# Side-chain requirements of an antibody Fv against an activator of Hsp90 ATPase homologue

A surface that mixes exposed hydrocarbon with polar groups poses a double problem: a binder must cover the nonpolar atoms without stranding hydrogen-bonding partners or charges. The site examined here, on an activator of Hsp90 ATPase homologue 1/2-like C-terminal domain-containing protein from Streptomycetaceae, combined strands rich in methionine and leucine, proline-containing loops, and a helix bearing glutamine and glutamate.

Target sequence: MSSDEITISRDLDAPRETVWRVWTEPEYFARWFGAAPESVDLDVRPGGAWSATVATPAGEMPMRGVYREVVGRERLVWTLDLPQGAMEMTATFADLDGGRTRVVLRQPAPPQEQCAQAEEGAAQLLDAFAKVLASV

Starting Fv: VH: QVQLVQSGAEVKKPGASVKVSCKASGYTFTSYYINWMRQAPGQGLEWMGWIFPKSGSTTYADKFQGRVTFTLDTSISTAYMELSRLRSDDTAVYYCARQDIGHFWKIMAKWGQGTLVTVSS VL: DVVMTQSPLSLPVTLGQPASISCRSSQSLLNGYLYSSLHWYLQKPGQSPQLLIYLMSYRAWGVPDRFSGSGSGTDFTLKISRVEAEDVGVYYCMQDLGGRPTFGQGTKLEIK

Predicted complex (target, then binder):
């Protein structure tokens, strides 16, 4: 049985409370997620829905899902809901020295030939996140 | 305003090589794959391979393995495709295209204008 | 490699009438994030290909809503609800599931 998850980690220069706020508040979420601000709706609680419409270079991508676990400033589990199933995502937030935070994002592994592109896409998203975080 | 601007048309003799350039602007060049396609006159589109500028990694379609080489000059945000041992059936318009990468998808939205390469004796 | 098969290869259409183009893949195009990695391009005469539909059913920027895409598994359809003169060109489906894109043969749409 091969690994069925990939893990992406970042060390961020902000305390967990600030990282959590930028991750979960709609105005910050829209900026780093690349979503139209008016399209972002986040009900950040177990069973709460989320939705956003991302503007890509090609066109719009409506996205939606539900939060499954919300442990404030520590752990967030949510889905991306698609017609053919749901993909579950996990983020954990841990304190580092100096008031910094390690974010670890876990997600289902794509087929091997897609992993490098998926990891680069996730890295670009986290780079955008860090940039918004620095402006708070 | 992502742009991919390709080099001009070329006329080559059988057995020669051709090197087509693709200059990128409006984005971080090293973060996106560049694909190469070609289209013979009156024919469909054919994928030749890709290069990832960040790592220099390449993949070539089986048909072109051993004859095509992708290279880069990251200092000028430019990708190159070199095709060697040219034959008359290599006459085609050659395209570069950027692979847009999201966390959950990849999409090839931006294409260069094309470069006609004519191989004739 | 994934084989993409289009039909018809030639599609004469009366202006204002609907058109439909079929594309079939040799294997499922569902990616690891549950999107179908199937895209449609239009190549107008003398131009490079332009993206029309991506991930089976999403319209690219500037593409009018008379274009729509649908499908499941290995069978995909591009529809034009009312053909206009500017729709003339060759339509290609393309898959990009595993990083080795392949194209259908193309469907040449003409006004008859």
């Amino acid at each position: 049985m091969s690994s069925d998850e990939i893990t992406i980690s970042r060390d961020l220069d902000a305390p967990r409370e600030t990282v959590w706020r930028v991750w979960t508040e709609p105005e910050y979420f829209a900026r780093w997620f690349g979503a139209a601000p008016e399209s972002v709706d986040l009900d950040v609680r177990p069973g709460g829905a989320w939705s956003a419409t991302v503007a890509t270079p090609a066109g719009e991508m409506p996205m939606r899902g539900v939060y499954r676990e919300v442990v404030g400033r520590e752990r967030l589990v949510w889905t991306l809901d698609l017609p053919q199933g749901a993909m579950e995502m996990t983020a954990t937030f841990a304190d580092l020295d100096g008031g910094r935070t390690r974010v670890v994002l876990r997600q289902p592994a794509p087929p091997q030939e897609q992993c490098a592109q998926a990891e680069e896409g996730a890295a670009q998203l986290l780079d955008a996140f860090a940039k918004v975080l620095a402006s708070v | 305003q992502v742009q991919l601007v390709q080099s001009g048309a070329e006329v080559k003799k059988p057995g020669a090589s051709v090197k087509v350039s693709c200059k990128a602007s409006g984005y971080t060049f090293t973060s996106y794959y560049i694909n190469w396609m070609r289209q013979a006159p009156g024919q469909g589109l054919e994928w030749m391979g890709w290069i990832f500028p960040k790592s220099g990694s390449t993949t070539y379609a089986d048909k072109f393995q051993g004859r095509v080489t992708f290279t880069l000059d990251t200092s000028i945000s430019t990708a190159y495709m070199e095709l060697s041992r040219l034959r008359s059936d290599d006459t085609a318009v050659y395209y570069c295209a950027r692979q847009d990468i999201g966390h959950f998808w990849k999409i090839m939205a931006k294409w260069g204008q094309g470069t006609l390469v004519t191989v004739s004796s | 490699d994934v084989v993409m098969t289009q039909s018809p290869l030639s599609l004469p259409v009366t202006l204002g009438q609907p058109a439909s183009i079929s594309c079939r893949s040799s294997q499922s195009l569902l990616n690891g994030y549950l999107y179908s990695s199937l895209h449609w391009y239009l190549q107008k005469p003398g131009q490079s290909p332009q993206l029309l539909i991506y991930l089976m059913s999403y319209r690219a920027w500037g593409v009018p809503d008379r274009f729509s895409g649908s499908g499941s598994g290995t069978d995909f359809t591009l529809k034009i609800s009312r053909v206009e003169a500017e729709d003339v060109g060759v339509y290609y489906c393309m898959q990009d599931l595993g990083g080795r894109p392949t194209f259908g043969q193309g469907t040449k749409l003409e006004i008859k």

All structures and binding outcomes were computational predictions, and none was measured experimentally. Binder residues are labelled VH or VL and numbered sequentially along each chain, not by an antibody convention; residues without a chain label belong to the target. Each step was made on, and compared with, the working design, the best obtained up to that point.

## 1. VH Ser31→Asp and VL Tyr33→Asn

Combining VH Ser31→Asp with VL Tyr33→Asn was predicted to weaken binding, and the starting design was retained. The backbone of VH Ser31 had hydrogen-bonded to target Gln124, while VL Tyr33 had lain against Met87 and Ala118 and bonded to Gln107. Neither replacement held a lasting contact. The pose also shifted, and VH Lys54 lost its salt bridge to Glu120. Asparagine was plausibly too short to replace the ring, although either mutation could have been responsible.

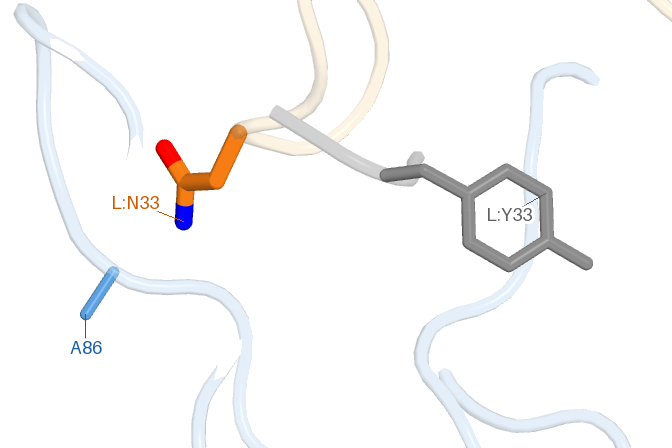
VL Tyr33→Asn near target Ala86, with the old binder overlaid on the new pose, the old side chain in gray, the new in orange and the target in blue. Only one of the repeated predictions is pictured each time, with dashes for its possible hydrogen bonds; some don't hold up in repeat predictions, and the text doesn't count them.

## 2. VH Gly102→Ile and VL Leu30→Thr

VH Gly102→Ile and VL Leu30→Thr were together predicted to strengthen binding, and both entered the working design. The glycine, in CDR-H3, had only grazed target Gly121, whereas isoleucine rested against Thr56 and Met61. VL Thr30 preserved the contact with Gln84. Nearby, VH His103 exchanged its Gln107 hydrogen bond and Ala122 contact for contacts with Phe33 and Met63. Added nonpolar burial was a likely explanation, but the mutations were not tested separately.

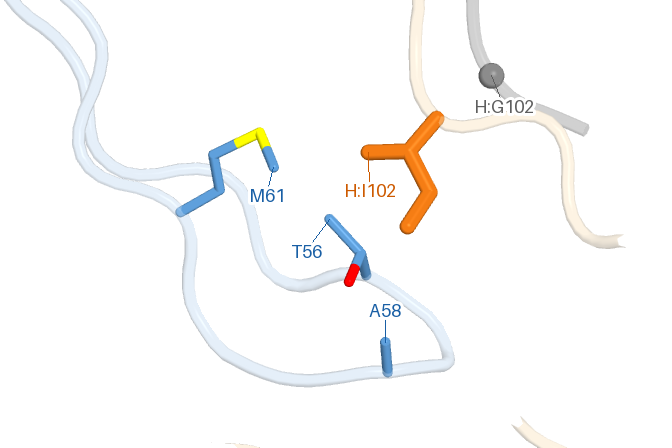
VH Gly102→Ile with target Thr56, Ala58 and Met61.

## 3. VH His103→Phe and VL Leu34→Tyr

The pairing of VH His103→Phe with VL Leu34→Tyr left predicted binding essentially unchanged and was not adopted. Phenylalanine kept target Phe33 and Met63 but traded Leu125 for Val54. Tyrosine kept Met87, gave up Leu82, and reached Pro110 and the backbone of Pro108. These exchanges, along with contacts lost by VH Phe104, may have offset one another.

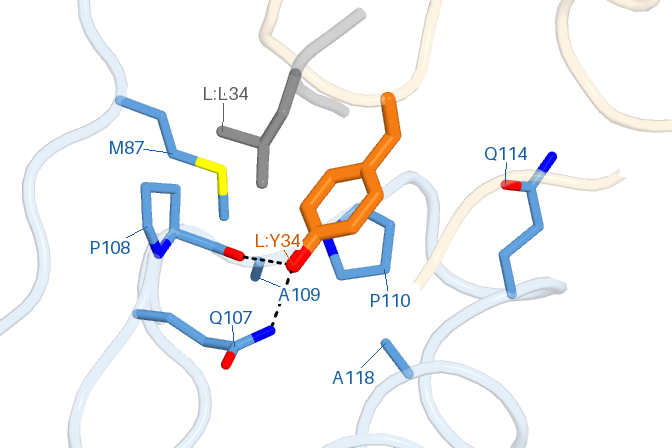
VL Leu34→Tyr near target Met87, Pro108 and Pro110, with the old binder overlaid on the new pose.

## 4. VH Gln99→Asn and VL Trp61→Met

VH Gln99→Asn with VL Trp61→Met was predicted to destabilize the complex severely and was discarded. VH Gln99 had hydrogen-bonded to target Gln117, which asparagine, one methylene shorter, scarcely reached. VL Trp61 had covered Ala55, Ala58, Gly59 and Glu60 and bonded to the Thr56 backbone. Methionine touched Pro57 and Gly59 and kept the main-chain bond to Ala58, but offered neither a broad ring nor a side-chain donor. Both losses probably contributed.

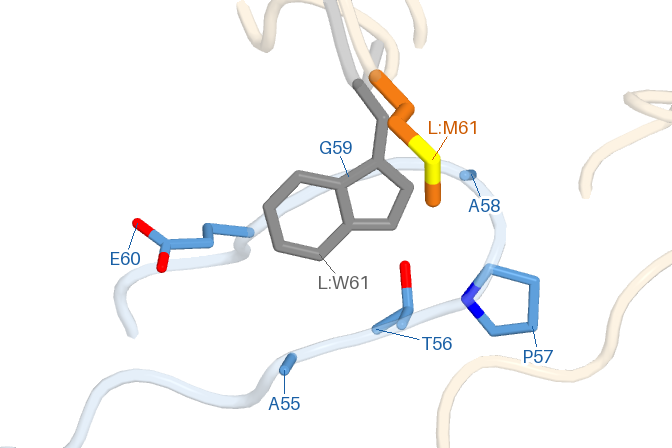
VL Trp61→Met beside the target segment from Ala55 to Glu60.

## 5. VH Gln99→Glu and VL Leu97→Phe

The variant carrying VH Gln99→Glu and VL Leu97→Phe was inferior by the score and was set aside. Glutamate still hydrogen-bonded to target Gln117 but no longer nestled against it. Phenylalanine met Pro111, while the backbone bond from VL Leu97 to Gln114 disappeared. That loss, or the cost of desolvating a new charge, may have outweighed the added contact.

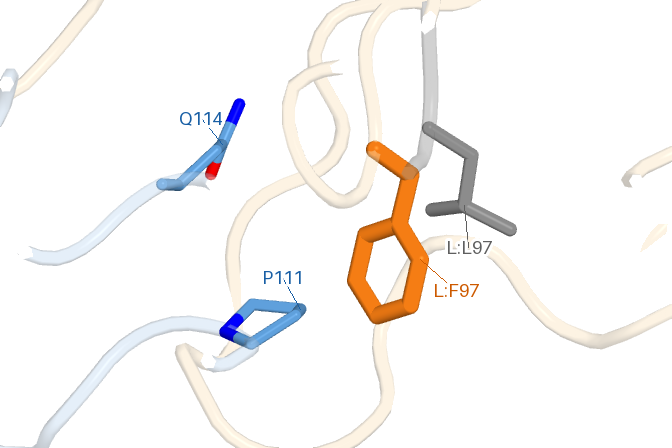
VL Leu97→Phe with target Pro111 and Gln114.

## 6. VL Trp61→Thr and VL Gly98→Lys

Weaker binding was predicted for VL Trp61→Thr with VL Gly98→Lys, so neither was kept. Threonine retained only the main-chain bond to target Ala58, surrendering the indole's coverage and the bond to Thr56. Lysine, like the glycine before it, merely brushed Glu113 and Gln114 and formed no salt bridge. As in step 4, the result suggested that a backbone bond could not stand in for the tryptophan ring.

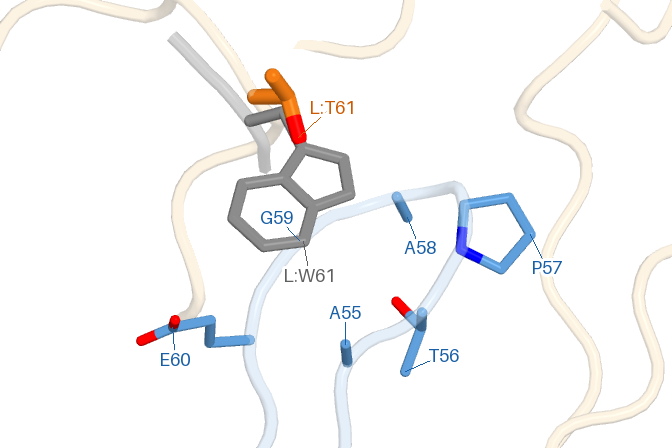
VL Trp61→Thr beside target residues Ala55 to Glu60.

## 7. VH Phe52→Tyr and VL Leu34→Tyr

With VH Phe52→Tyr and VL Leu34→Tyr, the score was about level, and the working design stood. VH Phe52 had made marginal contact with target Ala116, whereas tyrosine leaned on Glu120 and hydrogen-bonded to it. VL Tyr34 exchanged Leu82 and Met87 for Pro110. The new bond may have done little more than replace bonds to water, or may have been offset by the lost nonpolar contacts.

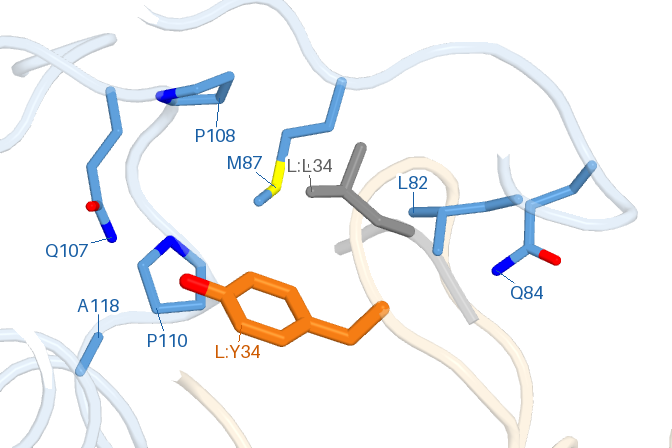
VL Leu34→Tyr among target Leu82, Met87 and Pro110.

## 8. VL Tyr35→Ser and VL Ala60→Ile

Introducing VL Tyr35→Ser and VL Ala60→Ile was predicted to weaken binding greatly, and the pair was dropped. VL Tyr35 had only skimmed target Gln114, and serine was similarly peripheral to Leu82 and Gln84. Isoleucine engaged Ala58 more fully than alanine had, but VL Leu51 and VL Tyr54 lost their contacts with it. These changes did not readily explain so large a penalty; crowding at the target loop and lost internal support for CDR-L1 were both possible.

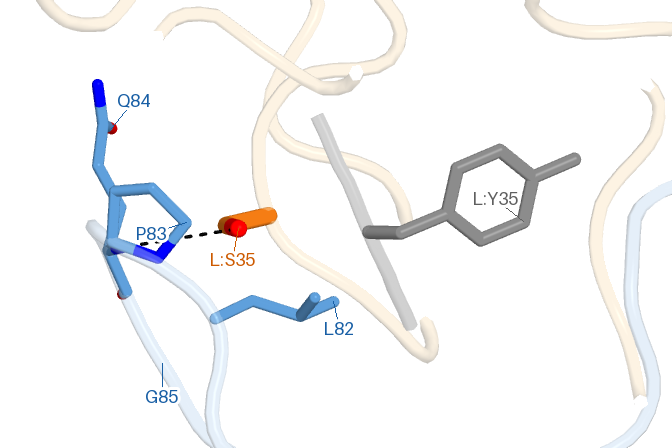
VL Tyr35→Ser near target Leu82 to Gly85, with the old binder overlaid on the new pose.

## 9. VH His103→Phe and VL Ser36→Thr

VH His103→Phe, now accompanied by VL Ser36→Thr, made no appreciable difference to predicted stability and was not carried forward. Phenylalanine again held target Phe33 and Met63 and released Leu125, while threonine, like serine, hardly met Gln84. One aromatic ring appeared to serve about as well as the other.

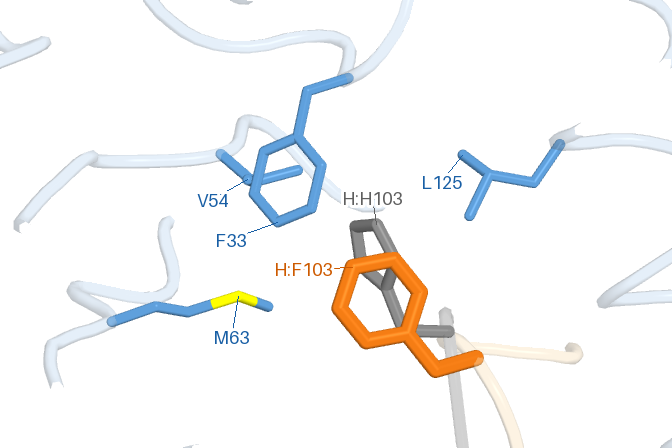
VH His103→Phe with target Phe33, Val54, Met63 and Leu125.

## 10. VH His103→Arg and VL Leu34→Gly

The combination of VH His103→Arg and VL Leu34→Gly was comparable by the score, leaving the working design in place. Arginine left target Phe33 and Met63, lay along Gly121 and Leu125, and hydrogen-bonded to Gln107. Glycine relinquished Leu82 and Met87. The pose shifted, removing contacts with Gln117 but adding a backbone bond from VL Gly32 to Gln114, so the tolerance may have depended on compensating rearrangement.

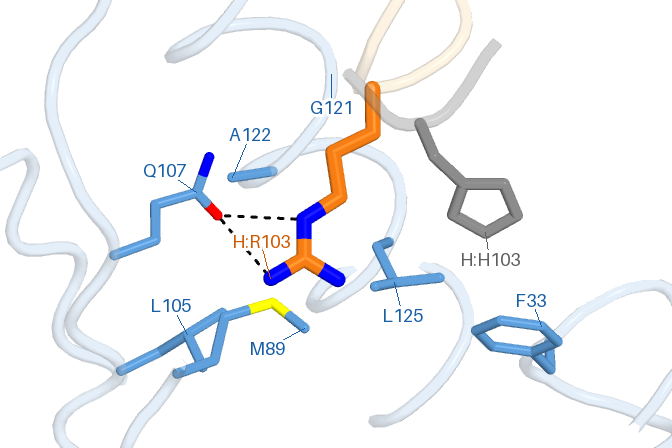
VH His103→Arg among target Phe33, Gln107, Gly121 and Leu125.

## 11. VL Leu55→Tyr and VL Arg100→Asp

Predicted binding was little altered by VL Leu55→Tyr and VL Arg100→Asp, and neither was retained. Tyrosine lost the leucine's contact with target Met61, and aspartate lost the arginine's faint approach to Glu113. The tolerance of a charge reversal suggested that VL position 100 was peripheral, although new contacts from VH His103 to Val54 and the Phe33 backbone could have masked a cost.

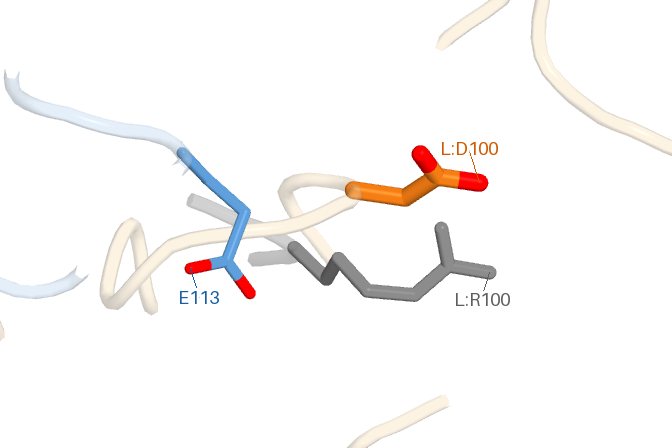
VL Arg100→Asp near target Glu113.

## 12. VL Tyr58→Arg and VL Ala60→Val

VL Tyr58→Arg and VL Ala60→Val were jointly predicted to destabilize the complex and were rejected. Tyrosine had rested on target Pro62; arginine instead bonded to its backbone and touched Met61. Valine gained Ala58, while VL Leu51 lost that residue and VL Tyr54 lost its close fit against Gly59. The resemblance to step 8 suggested that a branched side chain at VL position 60 displaced its neighbours.

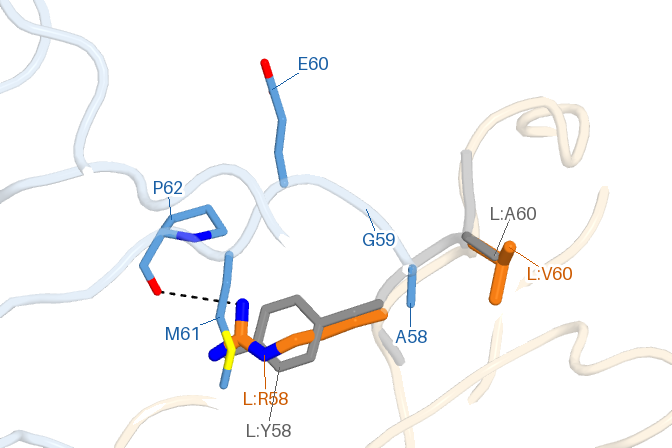
VL Tyr58→Arg and VL Ala60→Val along target Ala58 to Pro62.

## 13. VH Trp105→Phe and VL Leu34→Tyr

VH Trp105→Phe with VL Leu34→Tyr was predicted to stabilize the complex, and this variant became the working design. Phenylalanine kept target Met61, Leu80 and Leu82 but not Met63, and tyrosine kept Met87 but not Leu82. The contacts alone therefore did not explain the gain. Because VL Tyr34 had appeared in two neutral pairs, a better fit of the smaller ring at VH position 105 was plausible, though never isolated.

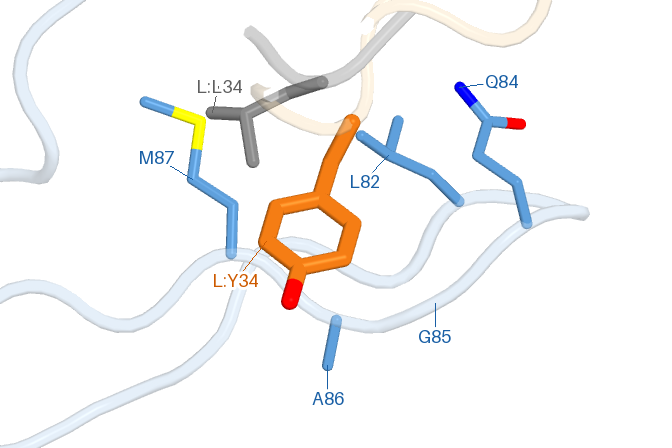
VL Leu34→Tyr with target Leu82, Gln84 and Met87.

## 14. VH Ala109→Ile and VL Ser57→Pro

Adding VH Ala109→Ile and VL Ser57→Pro gave a design that was inferior by the score and was not kept. Isoleucine extended the alanine's contact with target Ala58 to Pro57, but VH Ile107 and VL Leu51 lost Ala58, and VH Phe105 lost Leu80. Neither residue at VL position 57 engaged the target consistently. Crowding by isoleucine or a proline-imposed change in CDR-L2 could have accounted for the decline.

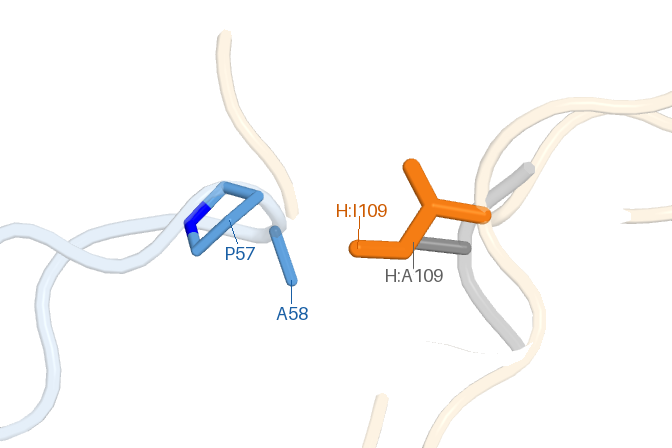
VH Ala109→Ile beside target Pro57 and Ala58.

## 15. VH Tyr33→His and VL Tyr35→Phe

The mutations VH Tyr33→His and VL Tyr35→Phe were predicted to weaken binding, and the working design was unchanged. Locally, both looked favourable: histidine added a hydrogen bond to the existing contact with target Gln117, and phenylalanine reached Met61 and Leu82 where tyrosine had only grazed Gln84. However, VH Phe105 lost Leu82, VH His103 lost Leu125, and VH Phe52 lost Glu120. The gains apparently came at the expense of established contacts.

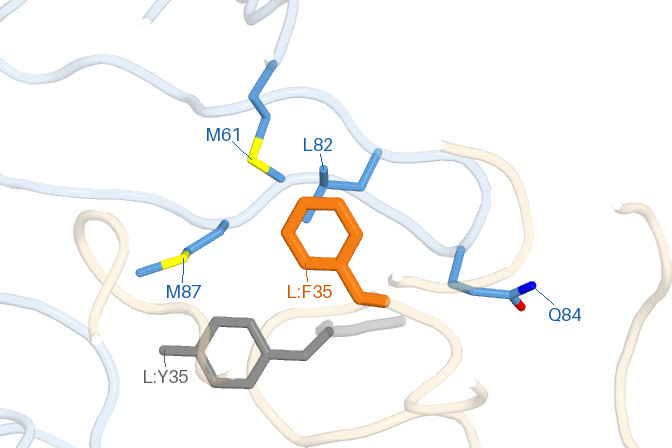
VL Tyr35→Phe with target Met61, Leu82, Gln84 and Met87.

## 16. VH His103→Pro and VL Thr30→Leu

A less stable complex was predicted for VH His103→Pro with the reversion VL Thr30→Leu, and both were discarded. Proline kept target Leu125 but lost Met63 and Phe33, including the histidine's bond to the Phe33 backbone. VH Phe105 also withdrew from Leu80 and Leu82, while VL Leu30 preserved the Gln84 contact. Since phenylalanine and arginine had been tolerated at VH position 103, proline's short reach and constrained backbone were the likelier cause.

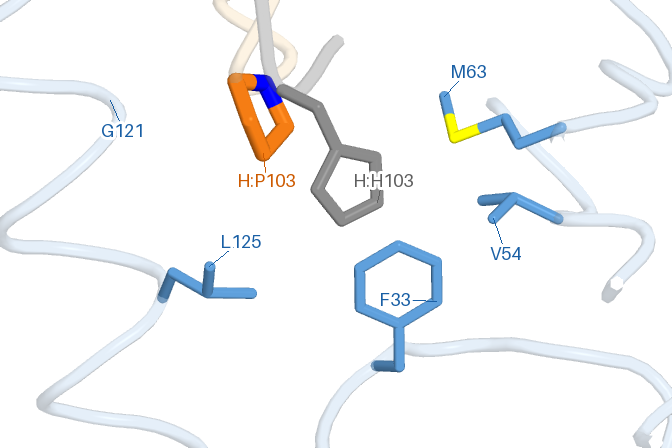
VH His103→Pro among target Phe33, Met63 and Leu125.

## The resulting design and the preferences of the site

The best design was that of step 13, which carried VH Gly102→Ile, VH Trp105→Phe, VL Leu30→Thr and VL Leu34→Tyr. It was superior to the starting Fv by the score, and its interface was predicted with moderate confidence.

Final Fv: VH: QVQLVQSGAEVKKPGASVKVSCKASGYTFTSYYINWMRQAPGQGLEWMGWIFPKSGSTTYADKFQGRVTFTLDTSISTAYMELSRLRSDDTAVYYCARQDIIHFFKIMAKWGQGTLVTVSS VL: DVVMTQSPLSLPVTLGQPASISCRSSQSLTNGYYYSSLHWYLQKPGQSPQLLIYLMSYRAWGVPDRFSGSGSGTDFTLKISRVEAEDVGVYYCMQDLGGRPTFGQGTKLEIK

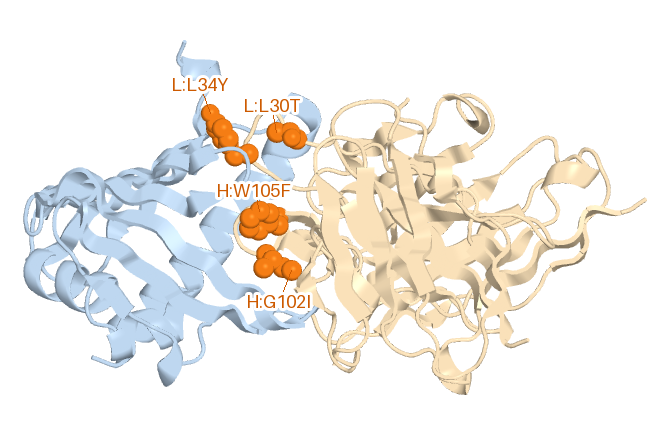
The final complex, with the target in pale blue, the binder in pale orange and the side chains that differ from the start as orange spheres.

Because mutations came in pairs, the preferences of single positions remained inferences. The predictions favoured a largely nonpolar CDR-H3 against the target's strands: VH Ile102 on Thr56, VH Phe104 on Leu80, Met87 and Met89, and VH Phe105 on Met61, Leu80 and Leu82. VH position 103 accepted a ring or a long side chain, and VL position 34 was permissive. Along the helix, the favoured contacts included VH Gln99 and VH Tyr33 with Gln117, and VH Lys54 with Glu120.

At the target loop around Ala58, the predictions favoured the broad, hydrogen-bonding aromatics VL Trp61 and VL Tyr54, with small alanines at VL position 60 and VH position 109. They disfavoured variants that enlarged those alanines, placed proline at VH position 103, or replaced VL Trp61, VH Gln99, VH Tyr33, VL Tyr33 or VL Tyr35. Above all, they favoured preserving the fit around this loop over adding bulk to reach it.